# Fitting a helical minibinder to a DUF2442 domain

The chemical problem at this site was to cover nonpolar side chains while accommodating the acids and exposed backbone beside them. The target, a DUF2442 domain-containing protein from Runella, presented isoleucines and a methionine on its strands, bordered by aspartate-bearing loops. The binder had 93 residues.

Target sequence: MTQLQGYIGIQPTIKKIGFTSGGKMSVEFLDGRKIVTPLNRFPSIEKLSAQQRKAWQIIDGIMFSFVDCDEVYHISQLLGKDEFEK

Starting binder: HEKERLLARLRRLIHKAAPILVEHRSAKAEAAYGKEVSEADAQRVLQRVLERAEERLEELRKQEEITAEDVQELVDAVVEFVIEYILEVIAAQ

Here is the predicted structure of the unmutated complex.
């Protein structure tokens, strides 16, 4: 493996899910990266109560959901990459 | 009952996640080993994973309480089932 700058070739793996002031979702990765996103494109998460948001689940390091959420999300959806997998 | 409602939601979560996991892990295994995981094999893996997940859900039903840690362990176990069965498919070739 060649030494590349940035995160080329490094699979982002979820460490934890949080929610920031201002009502945004924060996804923190093991490698120190963090993605902060508004929830308007994640209505099934947006409708969860604060208590329900604490019950997040990490699935294989690359997906997440919540006990009371009917959707399963892949980390690629945070960056719009789902279209590449059709 | 609250416990039954939780178990039903966990089952729903697993049924949504497992097909995605099988597809993801099949693609990784094909790339890593240069062998194909057919759609028929993937469906058999999925059915076995869901059967094992049901066994784990029944184990949880027997507990007095189901903790957040139990839920994450169940999810982790499903991931392990997927990996195990995909590798069996690869090894059988």
């Amino acid at each position: 493996m060649t030494q590349l700058q940035g995160y080329i070739g490094i699979q982002p793996t979820i460490k934890k899910i949080g929610f920031t002031s201002g009502g945004k979702m924060s996804v923190e990765f093991l490698d120190g990266r963090k993605i902060v996103t508004p929830l308007n494109r994640f209505p099934s998460i947006e409708k969860l109560s604060a208590q329900q948001r604490k019950a997040w689940q990490i699935i294989d390091g690359i997906m997440f959901s919540f006990v009371d959420c009917d959707e399963v999300y892949h980390i690629s959806q945070l960056l719009g990459k789902d279209e590449f997998e059709k | 009952h609250e416990k039954e409602r939780l178990l039903a939601r966990l089952r729903r979560l697993i049924h949504k996640a497992a097909p995605i996991l099988v597809e993801h892990r099949s693609a990784k295994a094909e790339a890593a080993y240069g062998k194909e995981v057919s759609e028929a094999d993937a469906q058999r893996v999925l059915q076995r994973v869901l059967e094992r997940a049901e066994e784990r859900l029944e184990e949880l039903r027997k507990q007095e309480e189901i903790t957040a840690e139990d839920v994450q362990e169940l999810v982790d176990a499903v991931v392990e089932f997927v990996i195990e069965y995909i590798l069996e498919v690869i090894a059988a070739q």

Binding was never measured, and every structure and outcome here is a computed prediction.

Initially, the binder's first helix set Ala17, Ile20, Leu21 and His24 against the target's Ile59, Met63 and Ile62. On one side, binder Arg9, Arg12 and Lys16 met target Asp70; on the other, binder Arg25 paired with target Asp60. The third helix lay along target residues 57 to 60. All edits were made to the binder.

## The strands and their acidic borders

The first mutant carried His24Lys, Gln72Glu and Asp76Asn, and the predicted outcome was a decline in binding. Lys24 kept histidine's contact with target Ile62 and paired with target Glu83, but also approached the like charge of target Lys86. Glu72 lost glutamine's hydrogen bond to the target's Ile58 backbone, and Asn76 made no lasting contact. Either the repulsion or the missing bond could have contributed.

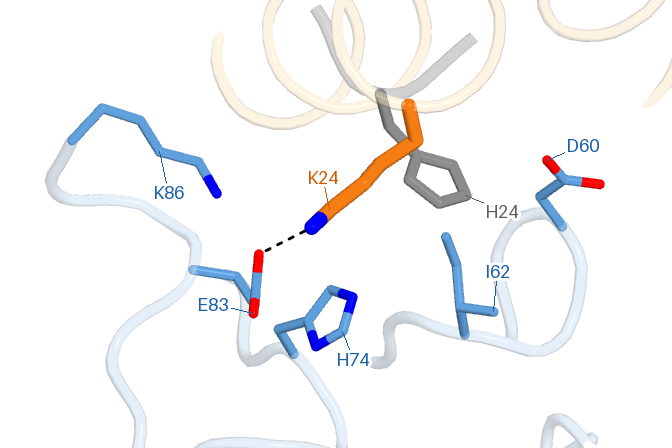
His24Lys near target Ile62, Glu83 and Lys86, with the old side chain gray, the new one orange and target residues blue. In every panel, a dashed line is a polar contact in that particular model; a bond that most other predictions lack is treated as absent in the text.

With Arg12Tyr, Leu21Trp and Gln72Glu, the binder was predicted to grip far worse than the starting design. No reliable binding arrangement emerged. Tyrosine could not reproduce the salt bridge to target Asp70, and tryptophan may have been too large for leucine's place against target Ile59, Asp60 and Met63.

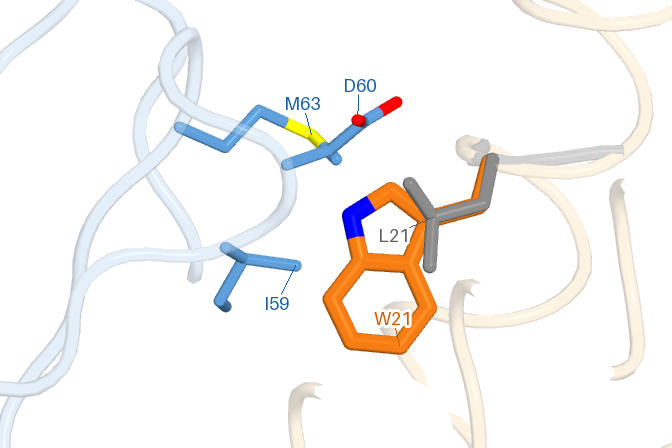
Leu21Trp, overlaid on the earlier design's pose, beside target Ile59, Asp60 and Met63.

Introducing Arg25Gln alone gave looser predicted binding. The salt bridge to target Asp60 became a hydrogen bond, and binder Gln72 let go of the target backbone. New contacts from binder Leu13 and Glu23 did not compensate, suggesting that the positive charge mattered.

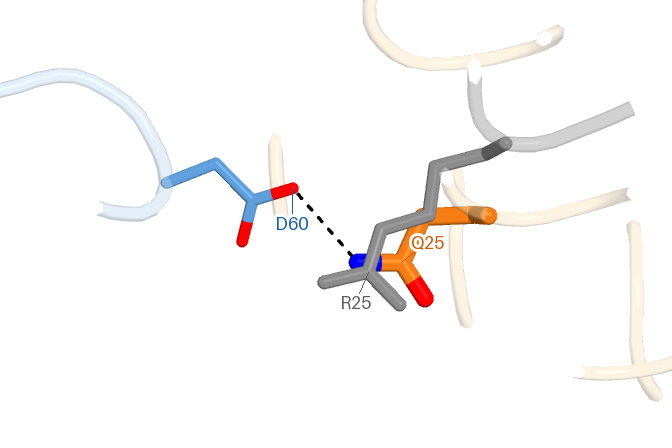
Arg25Gln beside target Asp60.

On making Arg9Tyr, Arg12Leu and Ala17Arg, the modelled complex weakened greatly, and the binder's placement became uncertain. Both arginines that had paired with the target's Asp68–Asp70 loop were gone, while a long cation replaced the alanine against target Ile59. Any of these could have been costly.

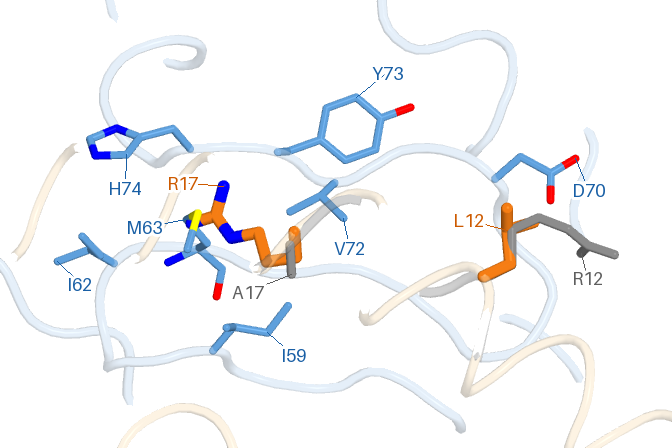
Ala17Arg and Arg12Leu, overlaid on the earlier pose, near target Ile59, Met63 and Asp70.

## Around the first helix

With Val22Thr, Ser26Val and Leu46Glu in place, predicted binding was about the same as for the best design so far, still the original. None of these positions touched the target consistently, before or after, which probably explained the tolerance. Binder Ala17 and Leu21 lost contact with target Ile59 at no evident cost.

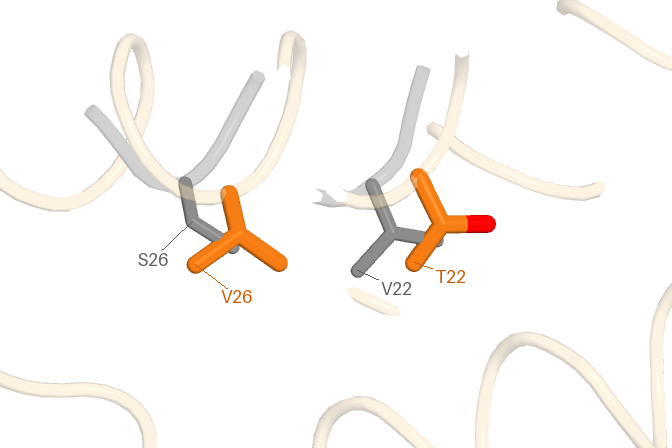
Val22Thr and Ser26Val, with no target residue close enough to be drawn.

For Leu6Ile, Lys16Arg and Arg25Asp, affinity was expected to decrease. Position 6 lost its faint touch on target Val67, and Arg16 traded lysine's contacts with target Asp70 for a salt bridge to Glu71 and packing on Val72. The likeliest liability was Asp25, which put a negative charge beside target Asp60 where an ion pair had been.

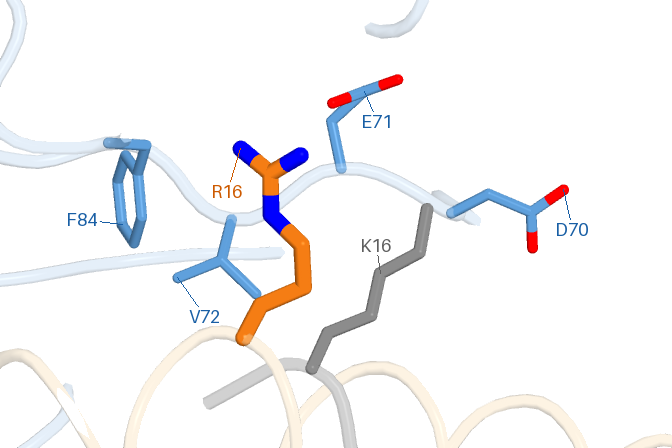
Lys16Arg near target Asp70, Glu71 and Val72.

The next mutant combined Arg12Pro, Lys16Ser and Ala17Met, and predicted binding declined. Its docking was too uncertain to read contacts from. It had given up both the Arg12 and Lys16 side chains that met target Asp70, and proline may also have distorted the helix.

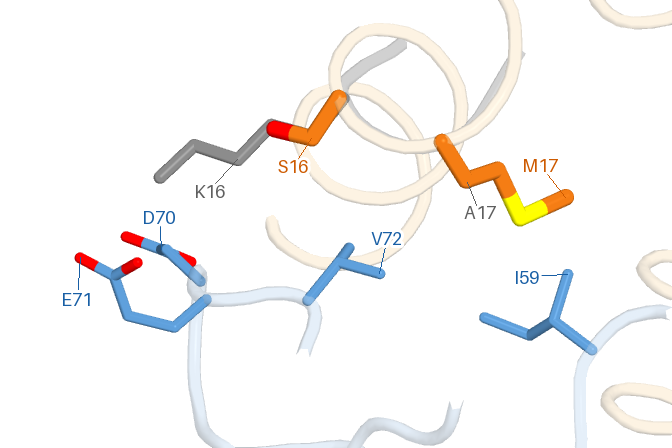
Ala17Met and Lys16Ser near target Ile59, Asp70 and Val72.

## The two helices over Ile59

With Ala17Glu alone, the binder gripped about as well as before in the model. Glutamate lay against target Ile59 as alanine had, presumably using its methylene groups, and binder Arg9 gained a hydrogen bond to the target's Val67 backbone. Position 17 evidently did not have to be tiny or nonpolar.

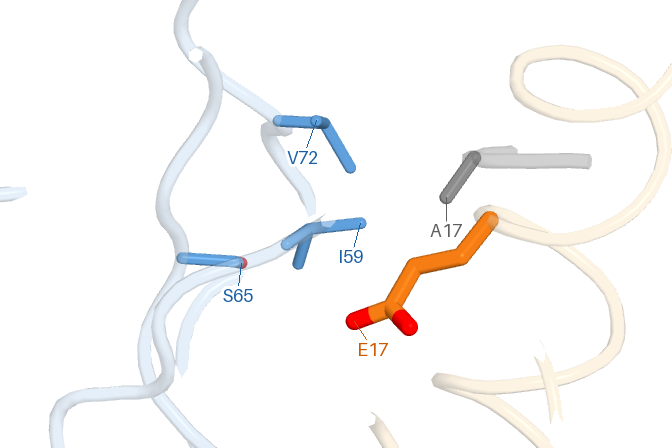
Ala17Glu near target Ile59, Ser65 and Val72.

Introducing Lys16Asn, Ala17Leu and Val75Gly gave much looser predicted binding, without a dependable docked structure. The edits replaced the lysine on target Asp70 and altered two residues covering target Ile59. Glycine might also have destabilized the third helix, but the causes could not be separated.

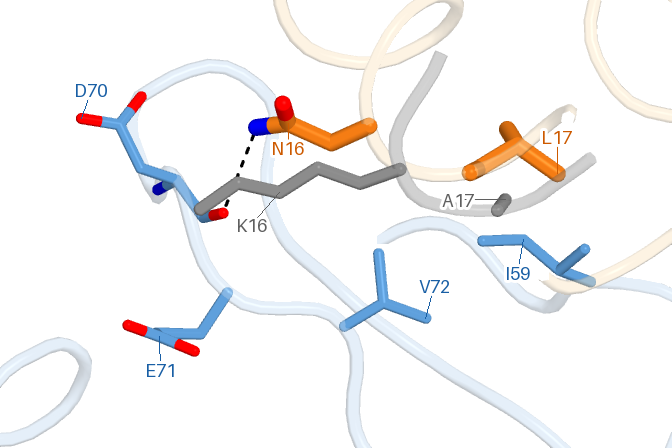
Lys16Asn and Ala17Leu near target Ile59, Asp70 and Val72.

After Val75Ser, the modelled complex held about as before. Serine only grazed target Ile58 and Ile59, whereas valine had rested against Ile59. Binder Gln72 lost its backbone hydrogen bond, Ala17 switched from target Ile59 to Met63, and Arg9 and Leu13 gained loop contacts. These adjustments may have offset the lost packing. Neither this edit nor any earlier one was kept.

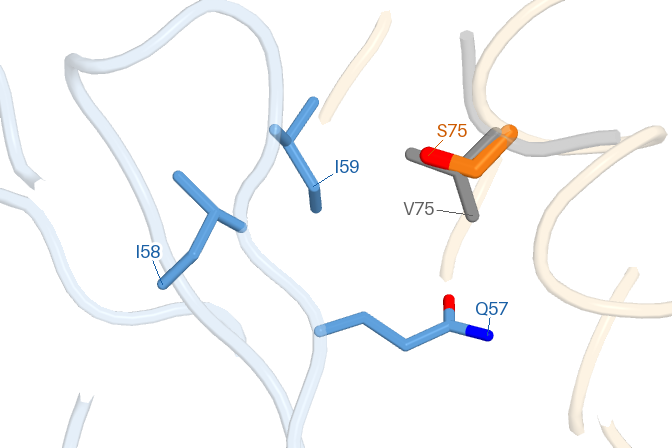
Val75Ser beside target Gln57, Ile58 and Ile59.

## The Asp60 edge

With Leu21Phe, Arg25Lys and Gln72Phe in place, predicted binding was far weaker than for the best design so far, and no convincing complex formed. Lysine preserved the charge facing target Asp60, though with less reach. The phenylalanines might have crowded the surface around target Ile59, so this was no clean test of lysine.

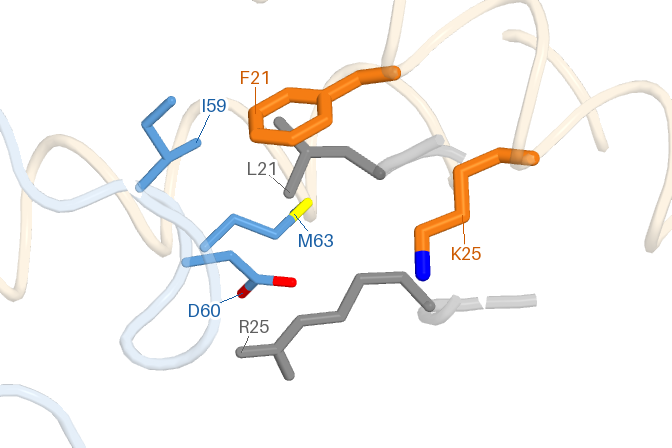
Leu21Phe and Arg25Lys near target Ile59, Asp60 and Met63.

For Arg25Tyr alone, affinity was expected to fall steeply. The binder could not be placed with confidence, and the neutral ring offered no replacement for the salt bridge to target Asp60.

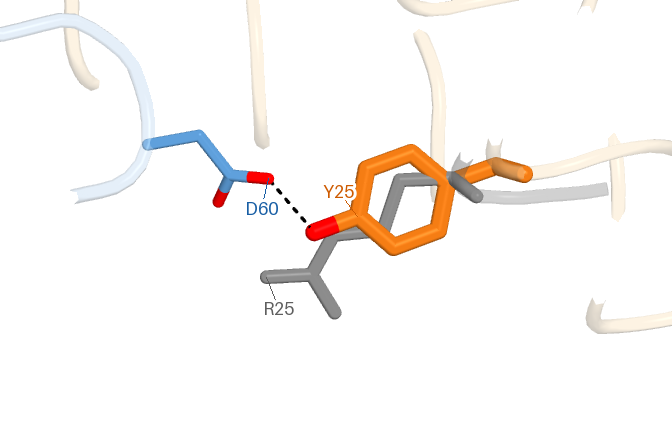
Arg25Tyr beside target Asp60.

Another single edit, Arg25Ser, brought a large predicted decline, again with uncertain docking. Since both a bulky and a small side chain had fared poorly, losing the charge opposite target Asp60 seemed the common cause. Glutamine had perhaps softened that loss by keeping a hydrogen bond.

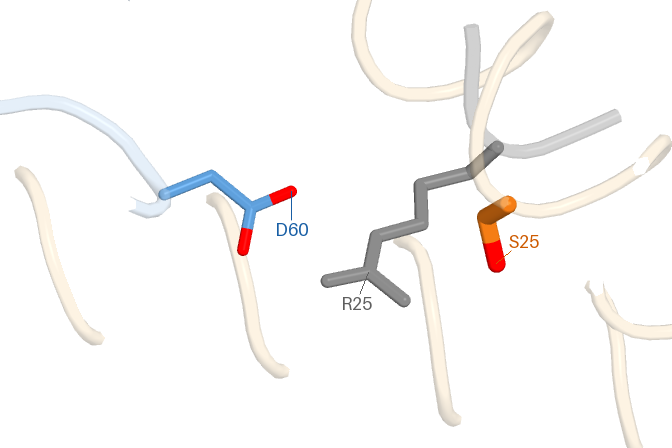
Arg25Ser beside target Asp60.

## The surface from Ser65 to Val72

With Leu13Lys, Ala17Val and His24Tyr, the binder was predicted to grip far better. Leu13 had only brushed the target. Lys13 hydrogen-bonded to target Gln57 and Ser65 and to the backbone of Phe66 and Cys69, while lying against Val72. Lysine suits such a place, with a hydrocarbon stem for packing and an ammonium tip that can donate to several oxygens.

Val17 covered target Met63 and Val72 instead of Ile59, and Tyr24 added target Asp60 to histidine's Ile62 contact. Binder Lys16 lost its hydrogen bond to the target's Asp70 backbone. No edit could take sole credit, and all three were carried forward as the best design so far.

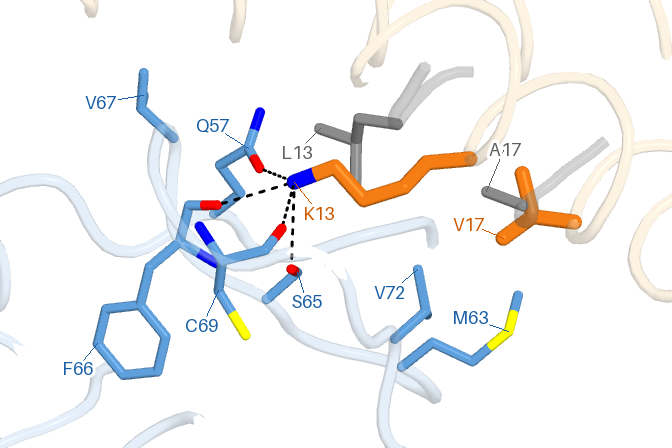
Leu13Lys and Ala17Val near target Gln57, Met63, Ser65, Phe66, Cys69 and Val72.

Introducing Lys13Glu, Leu21Met and Val75Ile into that design gave much looser predicted binding. Glu13 still touched target Val72 but lost all of lysine's hydrogen bonds, as expected of a carboxylate facing backbone carbonyls. Met21 kept target Asp60 but lost Ile59 and Met63, while Ile75 stayed on Ile59. Positions 13 and 21 were thus both suspects, and the mutant was discarded.

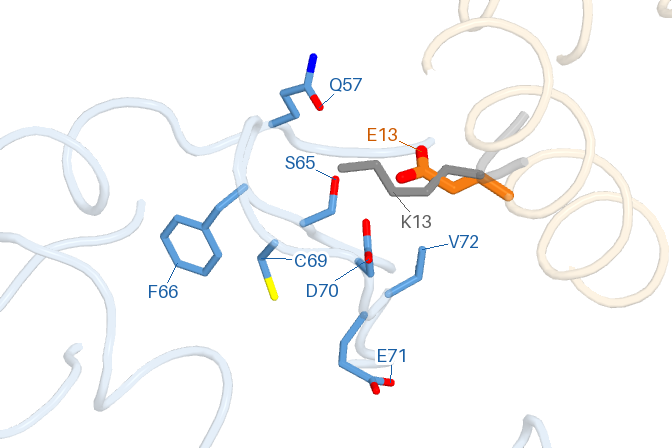
Lys13Glu near target Gln57, Ser65, Phe66, Cys69 and Val72.

On making Lys16Gly, the modelled complex strengthened relative to the best design so far, and the edit was kept. It removed the salt bridge that Lys16 by then formed with target Glu71, and binder Lys13 lost its bond to target Gln57. Meanwhile, binder Ala68 and Gln72 settled against target Ala55 and Gln57, respectively. The binder may have reseated a little, but the contacts did not clearly explain the gain.

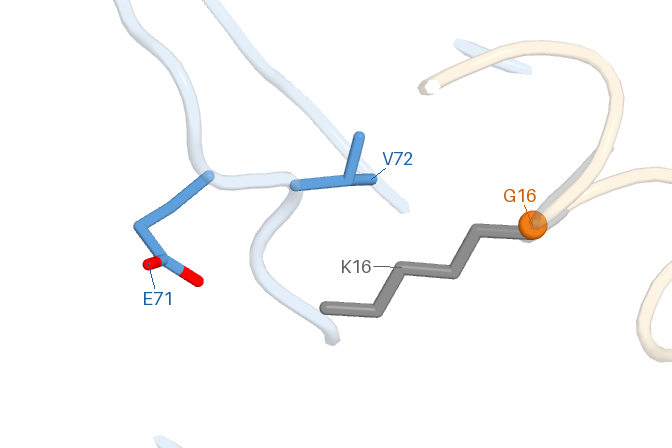
Lys16Gly near target Glu71 and Val72.

## The whole interface

The best design overall carried Leu13Lys, Lys16Gly, Ala17Val and His24Tyr. It was predicted to bind far better than the start, with a confidently modelled interface.

Final binder: HEKERLLARLRRKIHGVAPILVEYRSAKAEAAYGKEVSEADAQRVLQRVLERAEERLEELRKQEEITAEDVQELVDAVVEFVIEYILEVIAAQ

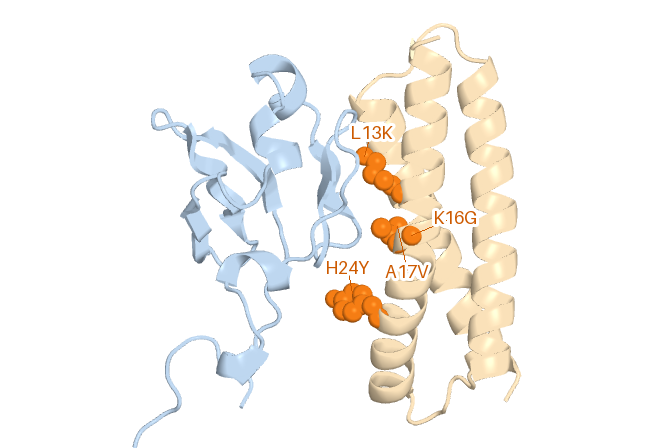
The final complex, with the target pale blue, the binder pale orange and side chains that differ from the start as orange spheres.

The predictions favored positive charge at both ends of the binder's first-helix contact: Arg9 and Arg12 against the target's Asp68–Asp70 loop, and Arg25, the best supported by single edits, against target Asp60. Between them, they favored a hydrogen-bond donor such as Lys13 reaching target Ser65 and the nearby backbone, with Val17, Ile20 and Leu21 covering target Met63 and its nonpolar neighbors, and Tyr24 on target Ile62. Position 16 did better as glycine than as lysine. On the third helix, Ala68, Val71, Gln72, Val75 and Val79 lined target residues 55 to 60, although position 75 tolerated serine.

The predictions argued against neutral or acidic residues at binder position 25. More tentatively, because these edits came in combinations, they disfavored an acid at 13, aromatic bulk at 21 and removal of the arginines at 9 and 12.